User: The target is 5'-methylthioadenosine/S-adenosylhomocysteine nucleosidase from Psychromonas ingrahamii, and the binder is an 88-residue minibinder.

Target sequence: MKIGIIGAMDEEVSILKAKLNNMETTIIAGCEFYQGELNGKQVILTKSGIGKVAAAVATTLLLERFNPGQVINTGSAGGYDTTLNVGDIVISTEVRFHDVDLTAFGYEIGQMAQLPAAFPADKNLIFAAQKAAETITHLKTIQGLICTGDIFMADPTKAEIARHNFPTMAACEMEAAAIAQVCYQFKVPFVIIRSLSDIAGKKSELSFEQYLPIAAKNASILVEEIINNLN

Starting design: GFSYFLSEDPTEEELQALYDAARQKAMIEEADDEKEAKIAKKIIIFNLKDKAPHLYTEEKIEKLENMSLEEFKEFLEALKEFVEEMSR

Structure prediction before any mutation:
């Protein structure tokens, strides 16, 4: 069974890409797909680009053209859970949009019309991720809600609005719910693995660009261990 | 012993956060090069200030930033041991 792995940017995919054996590269509609073997497992690693639309296009092409049996999203996120440090990891239990508001029509905040309010991650993939995390003792992980919107959450006011709307949110980023929606529509199991590159609504001395490589590395370490233990 | 740490009574949450940050020393140890190790150091310093701002004043942060990578790793190990002792 093939495993699909999606990251948005070079930093988020480069570590796993470098570990692929017999790699073949395909570019479709500007999306990059790297087929190969990672520790004896067949994988398709996808660089989607940033944001919901780019992620949806790449995920649709991934599922339709390569037919993976399960999908793992790897990358970075802004932290909301106050127990988490930059560098720590969130394993999705479910994913929601934070920038959809159809409440005027009776939907929940974040719920797109005629779709579920939340996209649950696959229980077997969550279990595999948790078991993998237990073997990597220097990486703190939690399981939790990840929310998605086409906003880098640097503004404290916007960050607080999202916190009020989703008080249990562990992290936010810009692709996961789009990936989850496409997986839901294709009936393909998924899980989101995101390491914190920043704290939502809080500036740091270093920019997102400087912290991203470490966050991406930490997520990649966990994803590789998940893949080693799948089957 | 360490009156510097004892005179500022950390909460249980602060103790856990300090322990978690000290364990991130592994990000420095597993860095691929010196540039990555220095970024990991900056991340850890940010986490210490974010989680325990009363313990990590601007003066202390500047001292940590000026440490060599080896001195900073020694500091993190001492911090981990301190938190373990406070938890007994």
């Amino acid at each position: 069974m093939k495993i699909g792995i999606i990251g948005a940017m070079d930093e988020e995919v480069s570590i796993l890409k470098a570990k692929l054996n017999n790699m073949e590269t395909t570019i479709i509609a500007g999306c990059e797909f790297y087929q190969g073997e990672l520790n004896g497992k067949q994988v398709i690693l996808t660089k989607s680009g940033i944001g919901k639309v780019a992620a949806a296009v790449a995920t649709t092409l991934l599922l339709e053209r390569f037919n993976p049996g399960q999908v793992i999203n790897t990358g970075s996120a802004g932290g909301y859970d106050t127990t988490l440090n930059v560098g720590d990891i969130v394993i999705s239990t479910e994913v929601r949009f934070h920038d959809v508001d159809l409440t005027a029509f009776g939907y929940e905040i974040g719920q797109m019309a005629q779709l579920p309010a939340a996209f649950p991650a696959d229980k077997n993939l969550i279990f595999a991720a948790q078991k993998a995390a237990e073997t990597i003792t220097h990486l703190k992980t939690i399981q939790g809600l990840i929310c998605t919107g086409d906003i880098f959450m640097a503004d404290p006011t916007k960050a607080e609005i999202a916190r009020h709307n989703f008080p249990t949110m562990a992290a936010c980023e810009m692709e996961a719910a789009a990936i989850a929606q496409v997986c839901y529509q294709f009936k393909v199991p998924f899980v989101i693995i995101r390491s914190l590159s920043d704290i939502a609504g809080k500036k740091s001395e270093l920019s997102f660009e400087q912290y991203l490589p470490i966050a991406a590395k930490n997520a990649s370490i966990l994803v590789e261990e998940i893949i080693n233990n799948l089957n | 012993g360490f009156s510097y740490f004892l005179s500022e009574d950390p909460t249980e949450e602060e103790l856990q956060a300090l322990y978690d940050a000290a364990r991130q020393k592994a990000m420095i140890e597993e860095a691929d090069d010196e540039k990555e190790a220095k970024i990991a150091k900056k991340i850890i310093i940010f986490n210490l200030k974010d989680k325990a701002p009363h313990l990590y004043t601007e003066e202390k942060i500047e001292k940590l930033e000026n440490m060599s990578l080896e001195e900073f790793k020694e500091f993190l190990e001492a911090l981990k041991e301190f938190v373990e002792e406070m938890s007994r």

How does this design sit on the target?

Advisor: Every structure and outcome here is computed rather than measured, with effects on binding inferred from models of the complex.

The binder leans on its first two helices. From helix 2, Ile39, Ile43 and Phe46 cover a hydrophobic patch formed by target Val86, Ile199, Tyr211 and Ile214. Binder Gln24 and Asn47 hydrogen-bond to the backbone of target Val86. Salt bridges join binder Asp20 to target Lys140, binder Asp32 and Glu36 to target Lys217, and binder Asp50 to target Lys202.

User: What does M27F/I39E/I43E do?

Advisor: This mutant ranks far worse than the start, and no reliable complex is predicted. Binder Met27, in helix 1, only grazes the target, but Ile39 and Ile43 both rest against target Tyr211 and Ile214. Burying two carboxylates there is probably costly, though the three substitutions cannot be judged separately.

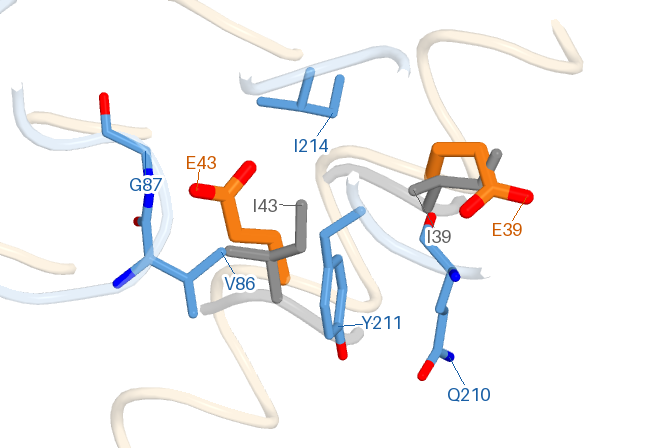
I43E and I39E are shown near target Val86, Tyr211 and Ile214, with old side chains gray, new ones orange and target residues blue. In every panel, a dashed line is a polar contact in that particular model; only those that persist from model to model count as bonds in the text.

User: How about R23T/I39F?

Advisor: The predicted effect is strongly negative, leaving the binder's placement uncertain. Binder Arg23, in helix 1, originally hydrogen-bonds to the backbone of target Thr137. Threonine may be too short to reach it, or phenylalanine may fit poorly where Ile39 meets target Tyr211 and Ile214.

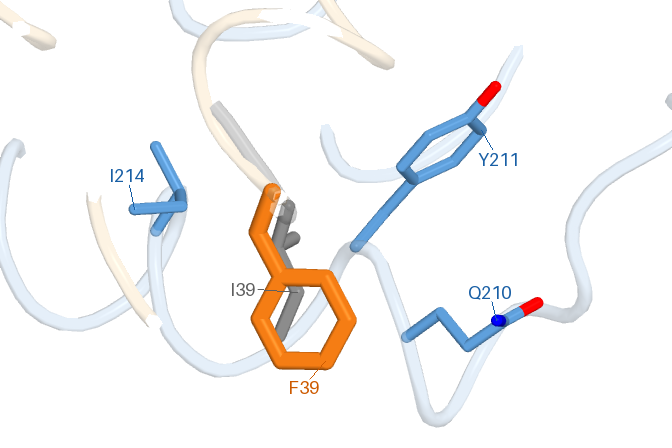
I39F is shown with target Gln210, Tyr211 and Ile214.

User: And K42A alone?

Advisor: It is expected to hurt the starting design badly. Binder Lys42, in helix 2, lies against target Leu206, and with alanine there is no dependable binding mode. Losing that contact may matter, but it hardly explains so large a drop.

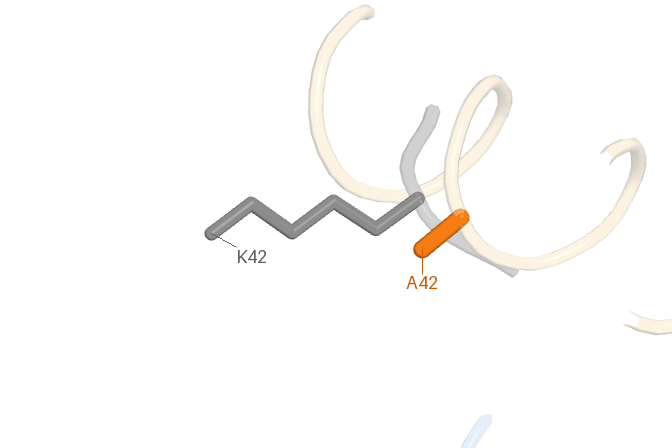
The K42A site is shown with the old binder laid onto the new pose.

User: Where does Q24K/F46L/E65K rank?

Advisor: Far worse, with no trustworthy arrangement of the chains. In principle, E65K relieves a repulsion between binder helix 3 and target Glu205. However, the mutant also replaces Gln24, which bonds to target Val86, and shrinks Phe46, which covers target Val86, Ile199 and Ser204. Either change could outweigh that relief.

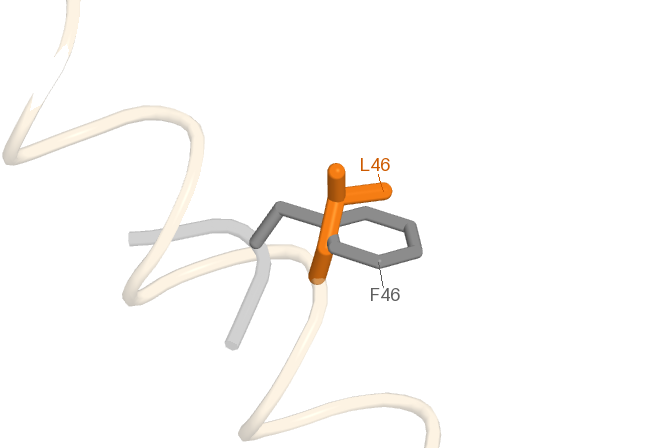
F46L is shown with the old binder superimposed on the new pose.

User: What happens with E30N/K63A?

Advisor: It ranks better and becomes the incumbent, the design that further mutants build on. Binder Asn30, in helix 1, keeps the backbone hydrogen bond that glutamate makes to target Lys217, while position 63, in helix 3, has no lasting contact either way. Elsewhere, binder Asp20 gains a hydrogen bond to target Asn85, binder Arg23 settles against target Lys140, and binder Phe46 trades target Ser204 for Tyr211. That suggests a small reseating of the binder, which cannot be credited to either substitution alone.

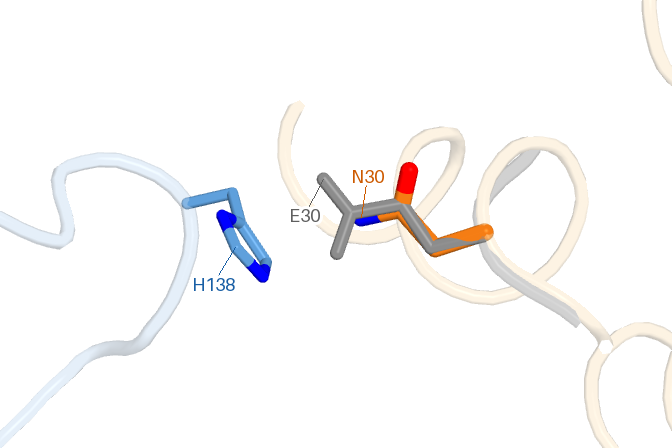
E30N is shown beside target His138.

User: What about F5L/I44V/F46D?

Advisor: This mutant ranks worse than the incumbent. Binder positions 5, in a loop, and 44, in helix 2, make no consistent contact before or after. Asp46 hydrogen-bonds to target Tyr211, whereas the phenylalanine ring covers that residue along with target Val86 and Ile199. A polar bond is probably poor compensation for the lost hydrophobic surface, although the other substitutions may contribute.

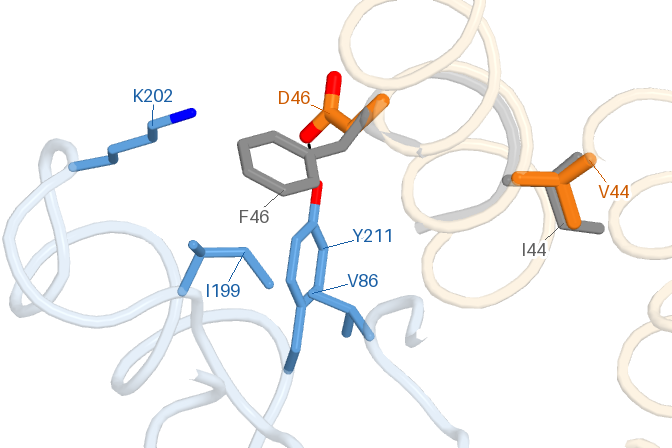
F46D and I44V are shown with target Val86, Ile199, Lys202 and Tyr211.

User: How does F46K/N47D fare?

Advisor: It is predicted to be very damaging, and the complex is too uncertain for new contacts to be read. Binder Phe46 and Asn47 both meet target Val86 in the incumbent, so the mutant puts two charges beside a nonpolar side chain, where shedding their water is likely expensive.

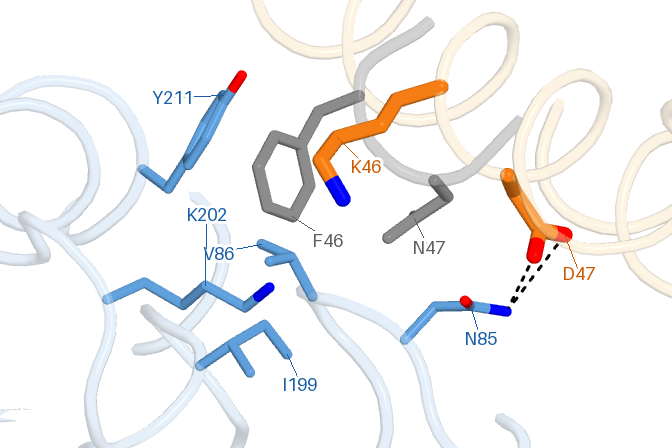
N47D and F46K appear with target Asn85, Val86, Ile199, Lys202 and Tyr211.

User: What is the effect of A40R?

Advisor: It ranks far worse. Binder Ala40, in helix 2, just brushes target Ile214. Arginine lies against that residue and hydrogen-bonds to target Asn218, but brings its positive charge near target Lys217. Helix 1 contacts also rearrange, and binder Gln24 loses its bond to target Val86. Bulk and repulsion seem to cost more than the added contacts return.

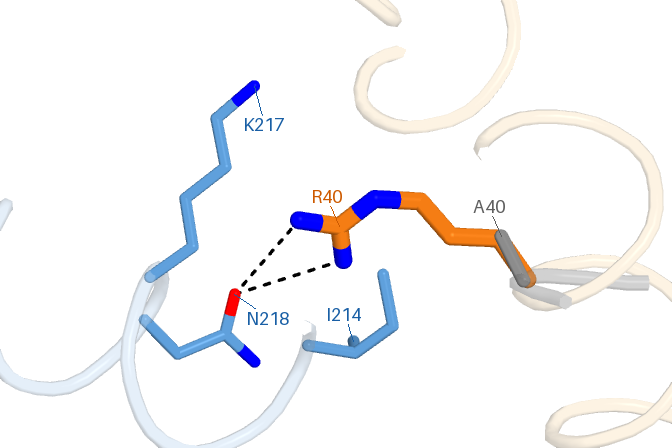
A40R is shown with target Ile214, Lys217 and Asn218.

User: And K42W?

Advisor: It is predicted to be tolerated, ranking about level, so the incumbent stays. Binder Lys42 now only skims target Gln210 and Tyr211. Tryptophan makes fuller contact with Gln210, but binder Asp20 loses its salt bridge to target Lys140, and the changes may cancel.

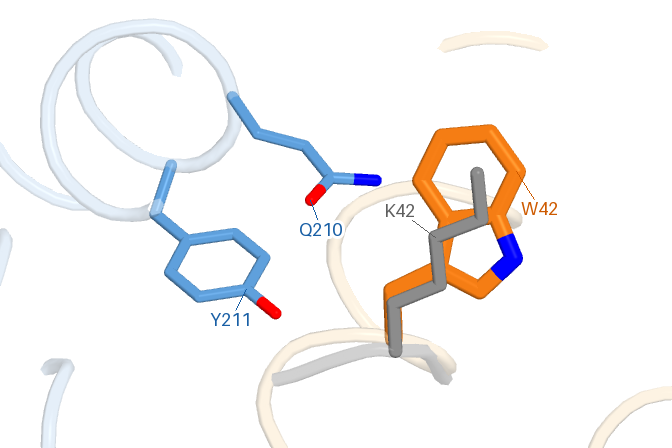
K42W appears beside target Gln210 and Tyr211.

User: What does D20W change?

Advisor: The predicted effect is neutral, and it is not kept. Binder Asp20, in helix 1, gives up its hydrogen bond to target Asn85 and its salt bridge to target Lys140, while tryptophan lies against that lysine. An aromatic ring along a lysine's hydrocarbon stem is plausibly a fair substitute for charge pairing.

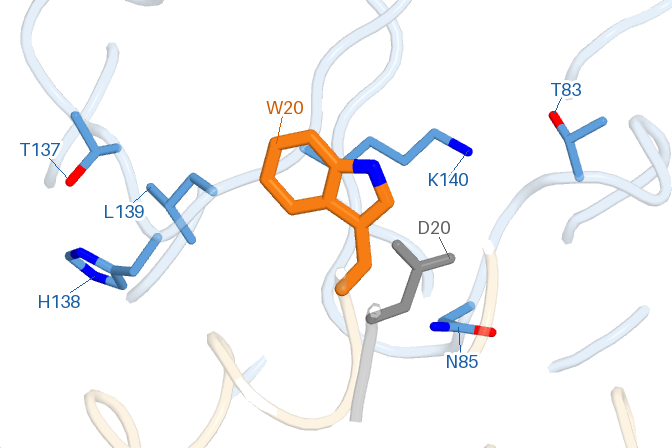
D20W is shown with target residues including Asn85, His138 and Lys140.

User: How does A31W/I39W do?

Advisor: It is expected to hurt severely, with no convincing docked structure. Binder Ala31 sits in a loop, scarcely reaching target Lys217, and Ile39 fits against target Tyr211 and Ile214. Either site may lack room for tryptophan.

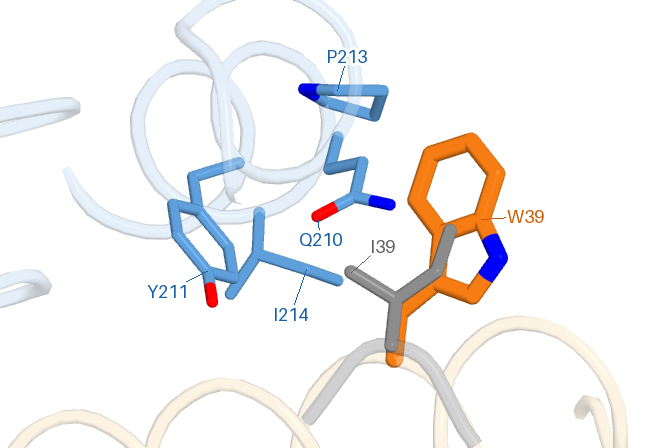
I39W is shown with target Gln210, Tyr211, Pro213 and Ile214.

User: What about N47D/T57S?

Advisor: The predicted effect is strongly negative. Yet binder Asp47 keeps asparagine's contacts with target Asn85 and Val86, including the backbone hydrogen bond, and loop position 57 has no stable contact either way. Binder Asp20 and Arg23 lose their hold on target Lys140, with Arg23 pairing instead with target Asp88. A partly buried charge at 47 may be unfavorable, but the contacts do not clearly explain the drop.

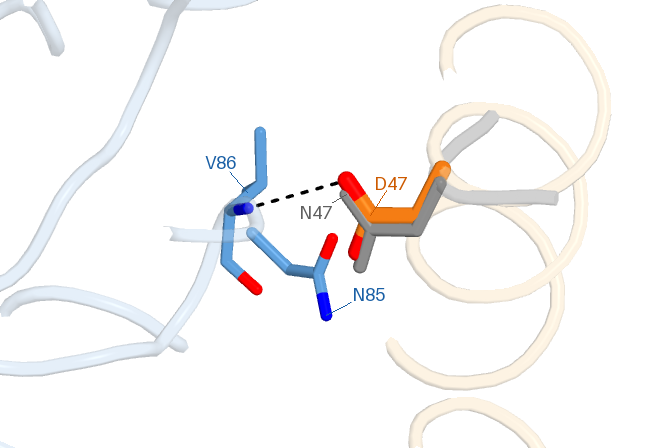
N47D appears next to target Asn85 and Val86.

User: And Q24K/I43W?

Advisor: This mutant ranks far worse and cannot be placed reliably. Binder Ile43 nests among target Val86, Tyr211 and Ile214, where tryptophan is probably too large. Lysine may also fail to reproduce the bond from binder Gln24 to the target backbone.

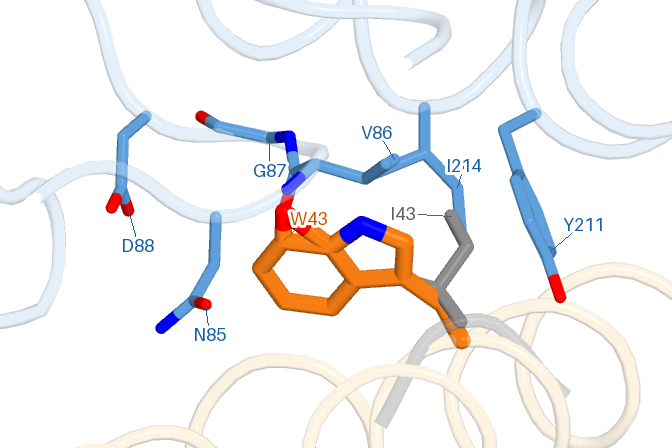
I43W is shown with target residues including Val86, Tyr211 and Ile214.

User: What does K42A do on the current incumbent?

Advisor: Here it is predicted to be advantageous, and it is carried forward. Lysine and alanine alike only graze target Gln210 and Tyr211, so the contacts do not explain the gain. In the starting design, where this substitution ranks far worse, Lys42 leans on target Leu206. With E30N/K63A present that contact is absent, which may make the long side chain dispensable. A substitution's effect can depend on its background.

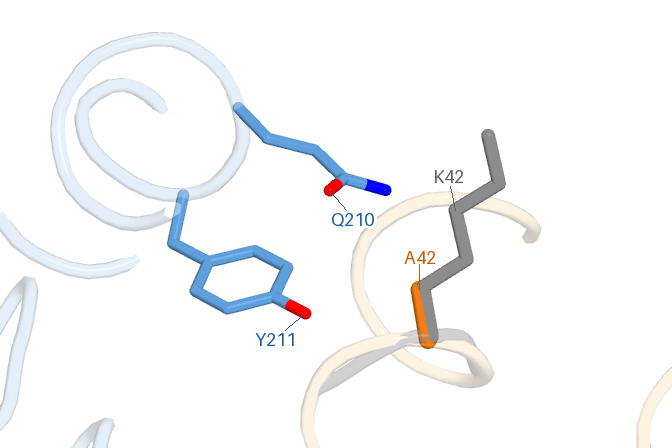
K42A is shown beside target Gln210 and Tyr211.

User: How does I43V/D50N compare?

Advisor: It ranks about the same and is not adopted. Valine retains isoleucine's contacts with target Val86, Tyr211 and Ile214, and binder Met27 and Ala40 gain contact with that same Ile214. Further along helix 2, Asn50 reduces the salt bridge with target Lys202 to a hydrogen bond. The two substitutions may offset each other, or both may matter little.

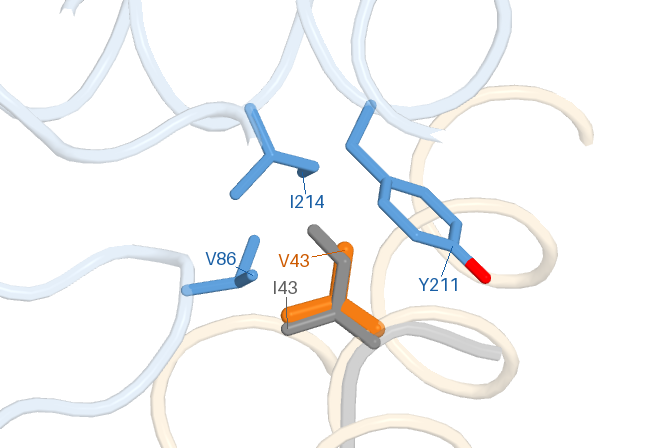
I43V is shown among target Val86, Tyr211 and Ile214.

User: And K35E/I43V/E58D?

Advisor: It is expected to help slightly, and it becomes the incumbent. Binder positions 35, in helix 2, and 58, in helix 3, have no persistent contact before or after. Val43 again holds the hydrophobic patch, while target Ile214 gains binder Met27 as a partner and loses binder Glu36. The smaller side chain may let its neighbors settle differently, but the gain cannot be assigned to valine alone.

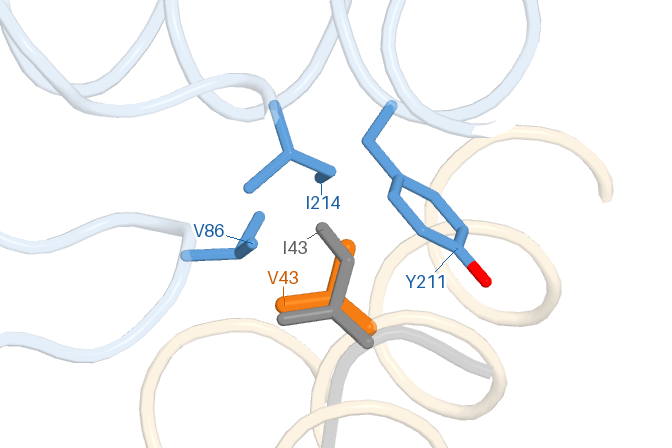
I43V appears with target Val86, Tyr211 and Ile214.

User: What does P10V do?

Advisor: The ranking is essentially unchanged, so proline stays. Neither residue at this binder loop position engages the target steadily. Binder Arg23 exchanges a contact with target Lys140 for one with target Thr137, apparently to little effect.

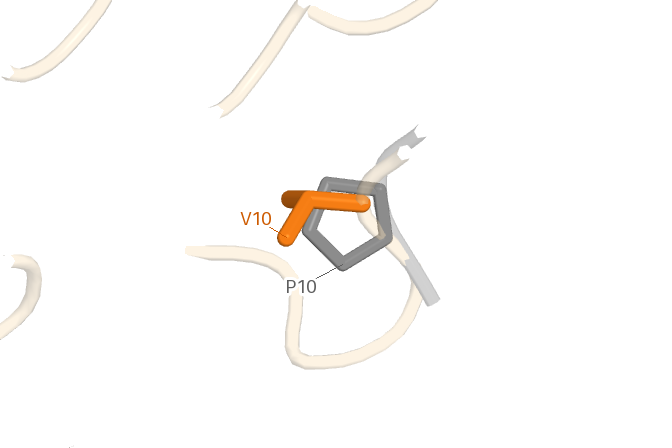
P10V is shown with no target residue near enough to be drawn.

User: Which design is best overall?

Advisor: The one carrying E30N/K35E/K42A/I43V/E58D/K63A. It ranks far better than the start, and its interface is predicted with confidence.

Final design: GFSYFLSEDPTEEELQALYDAARQKAMIENADDEEEAKIAKAVIIFNLKDKAPHLYTDEKIEALENMSLEEFKEFLEALKEFVEEMSR

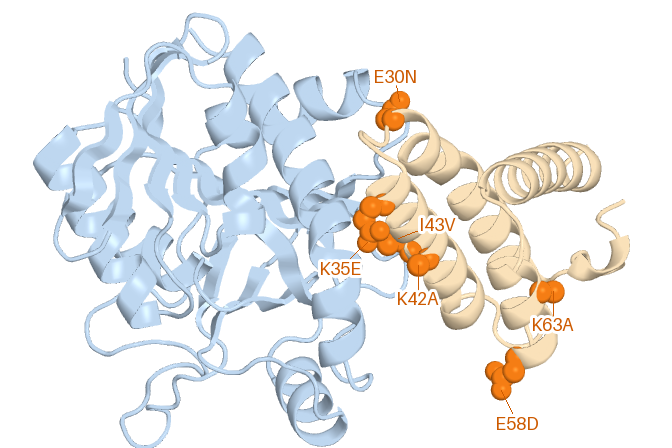
The whole final complex shows the target in pale blue, the binder in pale orange and the side chains that differ from the start as orange spheres.

User: So what does this target want from a binder?

Advisor: The predictions favor a close-fitting hydrophobic face on helix 2, laid over target Val86, Ile199, Tyr211 and Ile214. On the binder, that means isoleucine at 39, a small alanine at 40, valine or isoleucine at 43 and phenylalanine at 46, with Met27 joining from helix 1. Beside this core, they favor the neutral amides Gln24 and Asn47 for bonding to the backbone of target Val86.

At the rim, acidic binder residues meet target lysines: Asp20 with Lys140, Asp32 and Glu36 with Lys217, and Asp50 with Lys202. This region appears more forgiving, since tryptophan is tolerated at 20, as is asparagine at 50 alongside Val43. Alanine at binder position 42 is favored with E30N/K63A in place, but not in the starting design.

The predictions argue against charges at binder positions 39, 40, 43, 46 and 47, against lysine at 24, and against bulkier side chains at 39, 40 and 43. Apart from A40R, those warnings come from combined substitutions, so they say more about this face as a whole than about any one position.